Designing a minibinder against YabP, one side chain at a time

The surface this binder covers on YabP, a sporulation protein from Bacillota, is made mostly of beta strands, with a few loop residues alongside. It offers a patch of hydrophobic side chains, several acidic ones, and backbone groups available for hydrogen bonding. Every structure and binding outcome here is a prediction from modeled complexes, and nothing has been measured.

The target sequence: MEEKHINMNHRLVINDRERVSITGVSDVISFDTDIVMVETEMGTLTIKGAELHVNRLNLEKEELELDGQIESLEYNDGARYGSKGSFMSKLFG

The starting minibinder, 66 residues long: SSDRKVLLELLSQIQRVAKRNKDNPEIYDMASELAGEVEEALEEGRVDLKVLFEKIKRFFRIIKMQ

Predicted structure:
């Protein structure tokens, strides 16, 4: 394994439950004061909290930084259903 | 607001893409049009920010697949 593909990897750093730095952000689904949702190669990351503020967003470098009162962080692979996905096929299938 | 700060950063990124792709009319035109939409949103026009962010995200997905 080589060091050079680390720069394309997803990283999540949380400081003091207040500041979050994220790399490998391939998509930003939403960011509001109580929820930030991003796509990564490791799944959809949902961050819930209060007074969330996105301080930095670089879509070219796939970087995001936010601060606020962090309540939870959750990854969901199957959450790619995204309300648009195969929910109906799951119901009928 | 935080939406404004993020939009300003995204505008800068879109403009850099346009500059890099002056010789690619499809990408240059797409970037230039999108930059104009972001500038309009920054002026507090009645712009649906969700639709705009979807356009911006799609743009960068396209650029990264080049």
């Amino acid at each position: 394994m080589e060091e050079k593909h680390i720069n394309m990897n997803h990283r999540l750093v949380i400081n003091d439950r207040e500041r979050v730095s994220i790399t490998g952000v391939s998509d930003v689904i939403s960011f509001d004061t109580d929820i930030v949702m991003v796509e990564t190669e490791m799944g959809t990351l949902t961050i819930k909290g209060a007074e969330l503020h996105v301080n930095r967003l670089n879509l070219e470098k796939e970087e995001l930084e936010l601060d606020g009162q962090i309540e939870s962080l959750e990854y969901n692979d199957g959450a790619r259903y995204g309300s648009k996905g195969s929910f109906m096929s799951k119901l009928f299938g | 607001s935080s939406d404004r700060k993020v939009l300003l950063e995204l505008l800068s990124q879109i403009q850099r893409v346009a500059k890099r792709n002056k010789d690619n009319p499809e990408i240059y035109d797409m970037a230039s049009e999108l930059a104009g939409e972001v500038e309009e949103a920054l002026e507090e026009g009645r712009v649906d920010l969700k639709v705009l962010f979807e356009k911006i995200k799609r743009f960068f997905r396209i650029i990264k697949m080049q």

The binder meets the target with its first and third helices. Its V6, L10, F53 and F60 cover the target's F31, V54, L57 and L59, while its lysines and arginines pair with the target's D27, E60 and E62. Each trial makes one change to the best design so far.

Problem: Binder S2, in the loop before helix 1, only grazes target H53 and V54. S2->W would impair recognition of the target. True?

Solution: Not true; recognition is predicted to improve. The binder shifts its pose, and W2 rests against target F31. The broad indole ring probably buries hydrophobic surface that serine cannot cover. This change is carried forward.

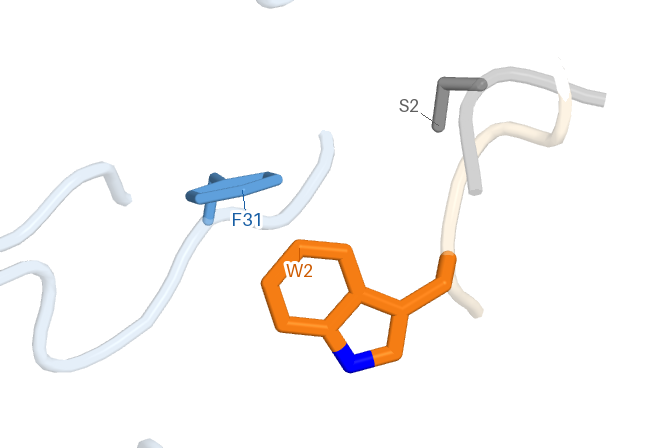
S2->W near target F31, with the old binder laid onto the new pose, the old side chain in gray, the new one in orange and the target in blue. Dashes in these pictures mark polar contacts in a single prediction; the text goes by what most predictions agree on, which may be fewer bonds.

Problem: Binder W2 now lies against target F31. Gain, loss or no change from W2->E?

Solution: A large predicted loss. The model finds no reliable placement for the binder, so there are no new contacts to read. A charged carboxylate is presumably a poor partner for a phenyl ring. W2 stays.

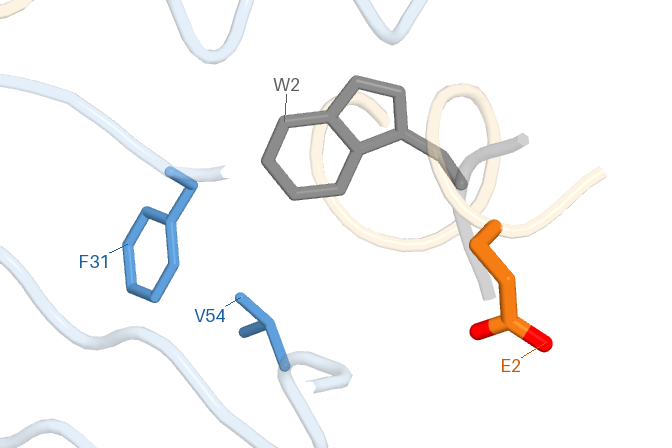
W2->E, shown with target F31 and V54.

Problem: Binder L10, in helix 1, nestles against target L57 and L59. Any binding penalty from L10->I?

Solution: Yes, a predicted penalty. I10 only brushes target L57 and loses L59, although binder W2 picks up contact with L57. Isoleucine has the same atoms as leucine but branches nearer the backbone, which likely puts its bulk out of reach of the target.

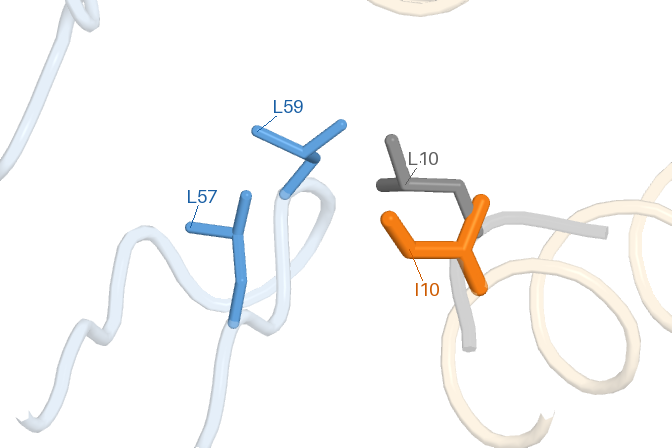
L10->I, shown with target L57 and L59.

Problem: In the current pose, binder F53 in helix 3 touches target V28 and L57. How does the F53->I variant stack up against the best design so far on binding?

Solution: Behind it, in the prediction. I53 makes no lasting contact with the target, and a new contact between binder W2 and target L57 does not compensate. The smaller side chain seems unable to span the gap that the ring fills.

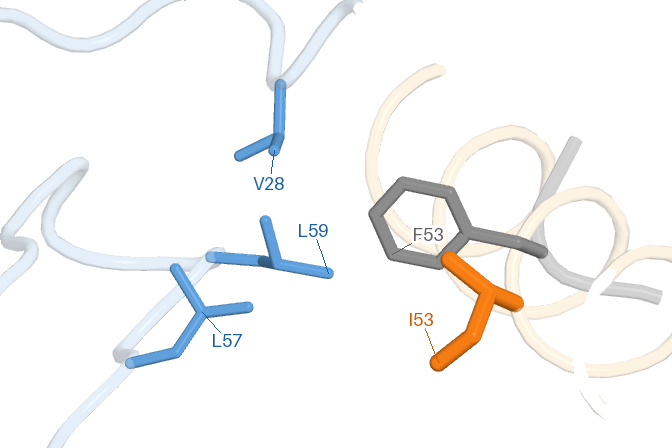
F53->I, shown with target V28, L57 and L59.

Problem: Back in helix 1, binder L10 still sits against target L57 and L59. L10->V would impair recognition. True?

Solution: True, modeled recognition is impaired. V10 just skims target L57, which gains contact with binder W2 but loses it with binder F53. Valine and isoleucine both branch at the beta carbon, so together they suggest that this site needs leucine's more distant fork.

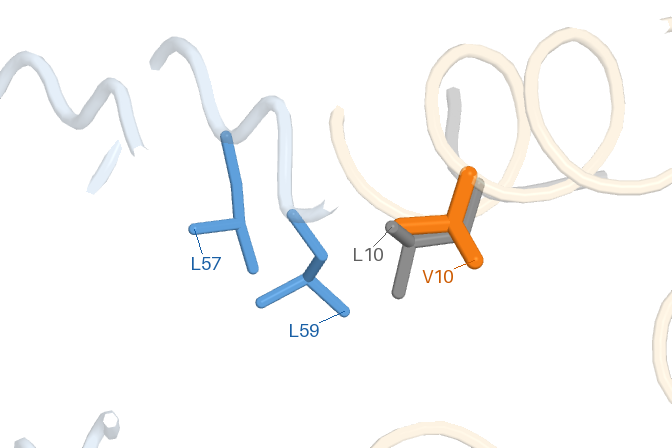
L10->V beside target L57 and L59.

Problem: Binder K57, in helix 3, lies along target D27, forms a salt bridge with it, and hydrogen bonds to the backbone of target V28. Gain, loss or no change from K57->N?

Solution: A predicted loss. N57 keeps the backbone bond and still touches D27, but a neutral amide cannot form the salt bridge. Binder F53 also loses contact with target L57. The missing positive charge is the likely cost.

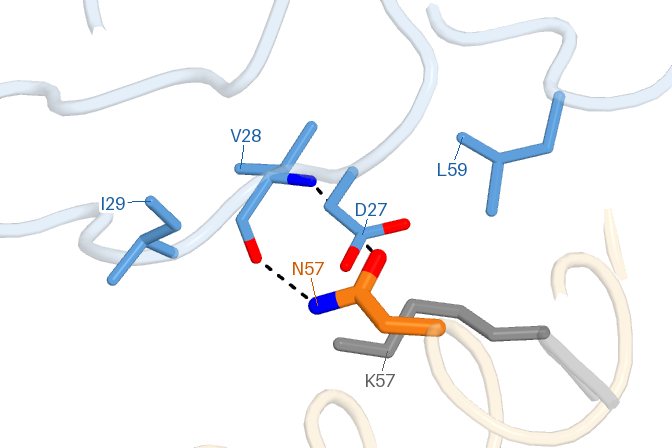
K57->N, shown with target D27, V28, I29 and L59.

Problem: The ring of binder F53 leans on target V28 and L57. Any binding penalty from F53->W?

Solution: Yes, the model gives a penalty. W53 touches target V28, L57 and L59 and hydrogen bonds to the V28 backbone, while binder K57 loses its own bond to that backbone. The bigger ring may gain its contacts at a neighbor's expense. With isoleucine also behind, phenylalanine looks like the better fit.

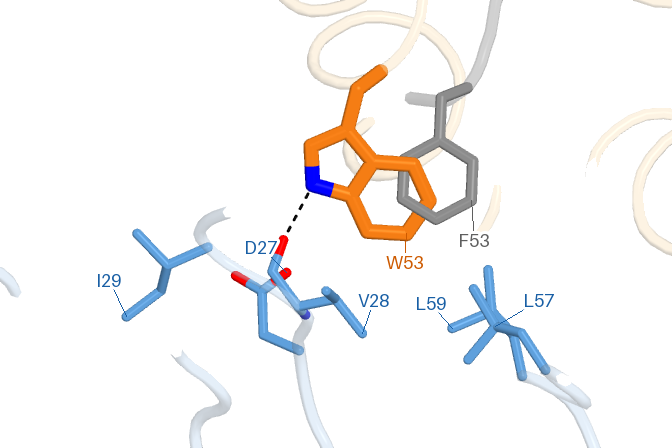
F53->W among target D27, V28, I29, L57 and L59.

Problem: Binder K57 pairs with target D27 and bonds to the backbone of target V28. How does the K57->D variant compare with the best design so far?

Solution: Behind it on predicted binding. D57 retains the backbone bond but puts a negative charge against D27; elsewhere, binder D3 comes into contact with target H53. As with asparagine, the lost salt bridge probably matters, and here repulsion may contribute.

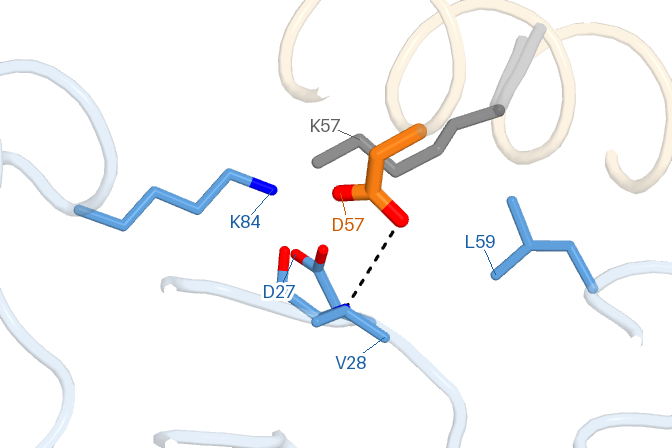
K57->D, shown with target D27, V28, L59 and K84.

Problem: Binder E9, in helix 1, hydrogen bonds to the backbone of target L57. E9->R would impair recognition of the target. True?

Solution: True, and the predicted damage is severe. The binder has no dependable modeled position. Glutamate can accept a hydrogen bond from a backbone NH, whereas arginine's side chain is a donor. That switch, or repulsion from target R56, could be responsible.

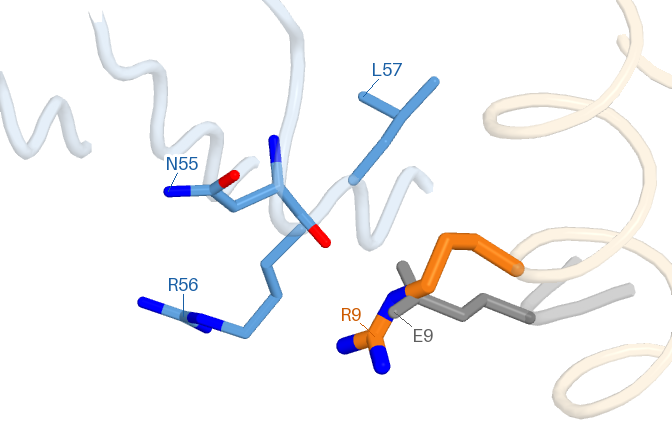
E9->R, shown with target N55, R56 and L57.

Problem: Binder V6, in helix 1, tucks among target F31, V54 and L57. Gain, loss or no change from V6->F?

Solution: A large loss in computed binding. F6 still touches target V54 and L57 but no longer F31. The site is hydrophobic, yet a rigid, flat ring is probably too bulky or the wrong shape to settle into it.

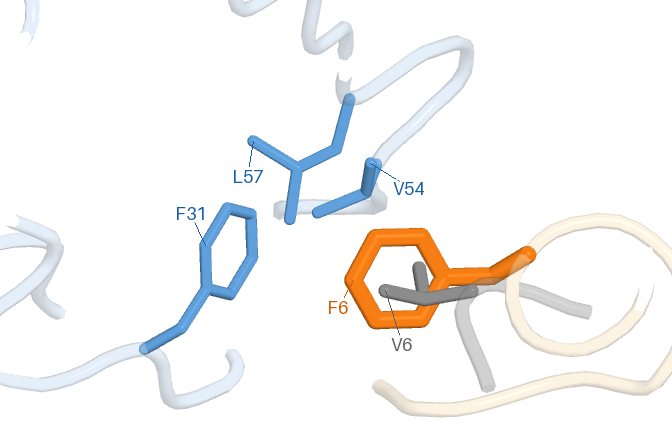
V6->F among target F31, V54 and L57.

Problem: Binder K64, late in helix 3, touches target E60 and E62 and forms a salt bridge with E62. Any binding penalty from K64->H?

Solution: None predicted, and no bonus either. H64 loses the salt bridge but still touches E62 and hydrogen bonds to the backbone of target L59 and E60. Binder Q13 also gains a bond to the E60 backbone. The exchanges may roughly cancel, and K64 stays.

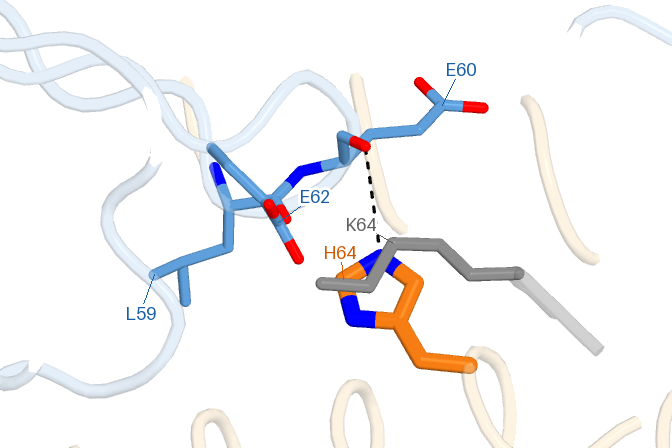
K64->H, shown with target L59, E60 and E62.

Problem: Binder K64 thus keeps its contact with target E60 and its salt bridge to E62. How does the K64->R variant stack up against the best design so far?

Solution: Roughly level in predicted binding. R64 preserves the salt bridge and bonds to the backbone of target S26 and L59, while binder D3 meets target H53. The extra contacts bring no clear benefit, suggesting a tolerant position, and the change is not kept.

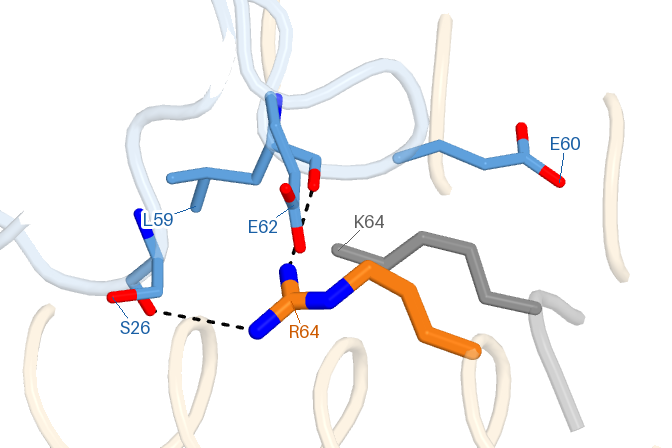
K64->R, shown with target S26, L59, E60 and E62.

Problem: Binder F60, in helix 3, covers the target's loop residues L59 and E60. F60->K would impair recognition. True?

Solution: True, recognition is expected to suffer greatly. The model cannot place this binder with confidence. Lysine might seem suited to the acidic residues nearby, but the ring's nonpolar fit against the loop appears to matter more.

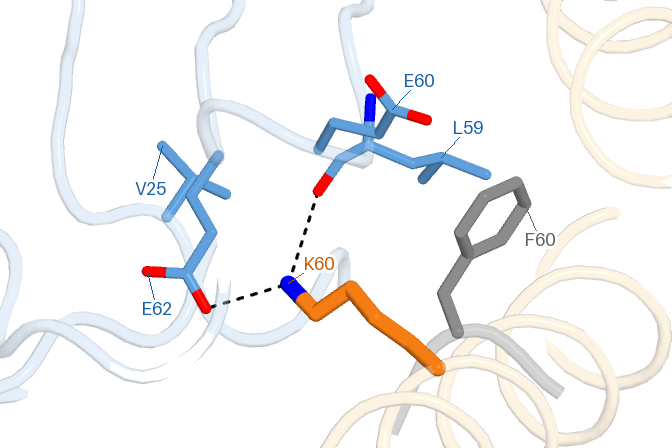
F60->K, shown with target V25, L59, E60 and E62.

Problem: Binder F60 remains against target L59 and E60. Gain, loss or no change from F60->Y, which adds a hydroxyl to the ring?

Solution: A large predicted loss. Y60 touches the same target residues, so the contacts do not explain the result. One possibility is that the hydroxyl is partly buried without a hydrogen bonding partner.

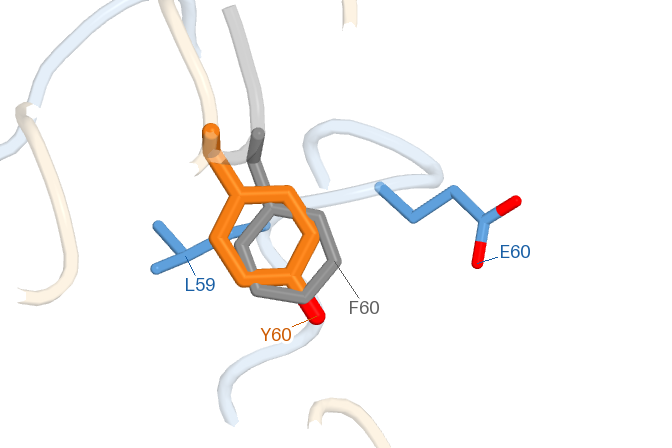
F60->Y beside target L59 and E60.

Problem: Binder V6 sits in the cluster formed by target F31, V54 and L57. Any binding penalty from V6->L?

Solution: None; the prediction is a large bonus. L6 has the same partners as valine, so the gain presumably comes from a closer fit. Leucine reaches farther than valine and is less bulky than phenylalanine, which may let it fill the space while keeping F31. L6 is carried forward alongside W2.

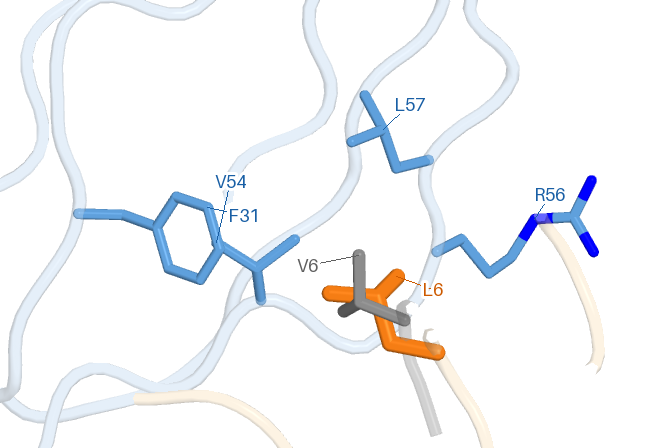
V6->L among target F31, V54, R56 and L57.

Problem: Binder K50, in helix 3, has no consistent contact with the target. How does the K50->P variant compare with the best design so far?

Solution: Roughly level in modeled binding. P50 also stays out of the interface, though binder E9 now touches target R56. Proline often disrupts helices, but may be tolerated this early in one. The change is not kept.

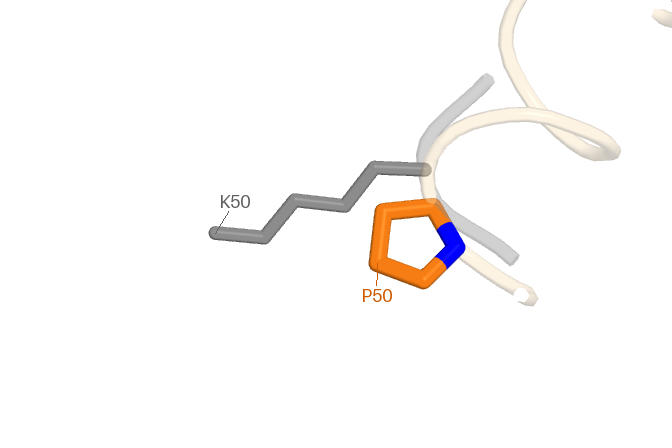
K50->P, with no target residue close enough to be drawn.

Problem: Binder D3, in the opening loop, now hydrogen bonds to target H53. D3->M would impair recognition of the target. True?

Solution: True, predicted recognition falls sharply. M3 loses that bond and only grazes target F31. Binder W2 leaves F31 for H53, and a new salt bridge from binder R61 to target D27 does not make up the difference. D3 may hold the loop so that W2 can reach F31, and it stays.

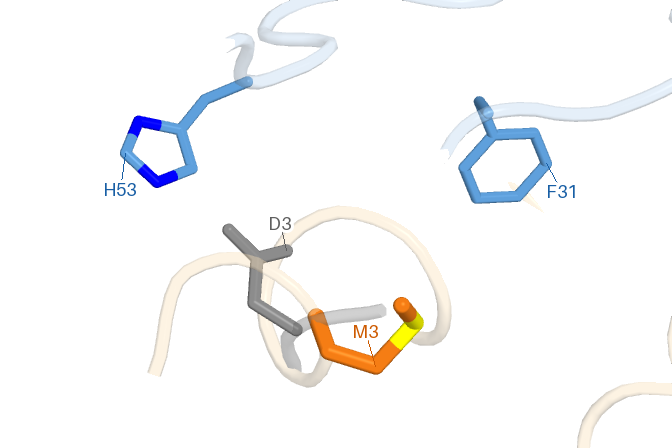
D3->M, shown with target F31 and H53.

The best design overall is S2->W/V6->L, which has a confidently modeled interface and is predicted to bind far better than the start.

Its sequence: SWDRKLLLELLSQIQRVAKRNKDNPEIYDMASELAGEVEEALEEGRVDLKVLFEKIKRFFRIIKMQ

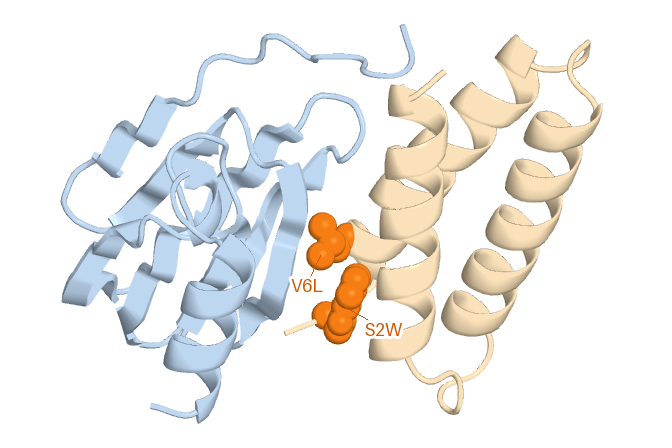
The final complex, with the target in pale blue, the binder in pale orange and the side chains from S2->W/V6->L as orange spheres.

So what does YabP want from a binder? The predictions favor closely fitted hydrophobic side chains: tryptophan at binder position 2 against target F31, leucine at 6 among target F31, V54 and L57, and leucine at 10 against target L59. On helix 3 they favor phenylalanine at 53, over target V28, F31 and L57, and at 60, over target L59 and E60.

Around that core, they favor aspartate at binder position 3 for target H53, lysine at 57 for target D27, and glutamate over arginine at 9, although E9 is not among the final contacts. Binder Q13 bonds to the target backbone and binder R20 pairs with target E60, but neither is tested here. Positions 50 and 64 tolerate the changes tried.

The predictions argue against beta-branched residues at binder position 10, phenylalanine at 6, a smaller or larger side chain at 53, glutamate at 2, added polarity at 60, and giving up the polar pairings at 3 and 57. On this surface, shape appears to count as much as hydrophobicity.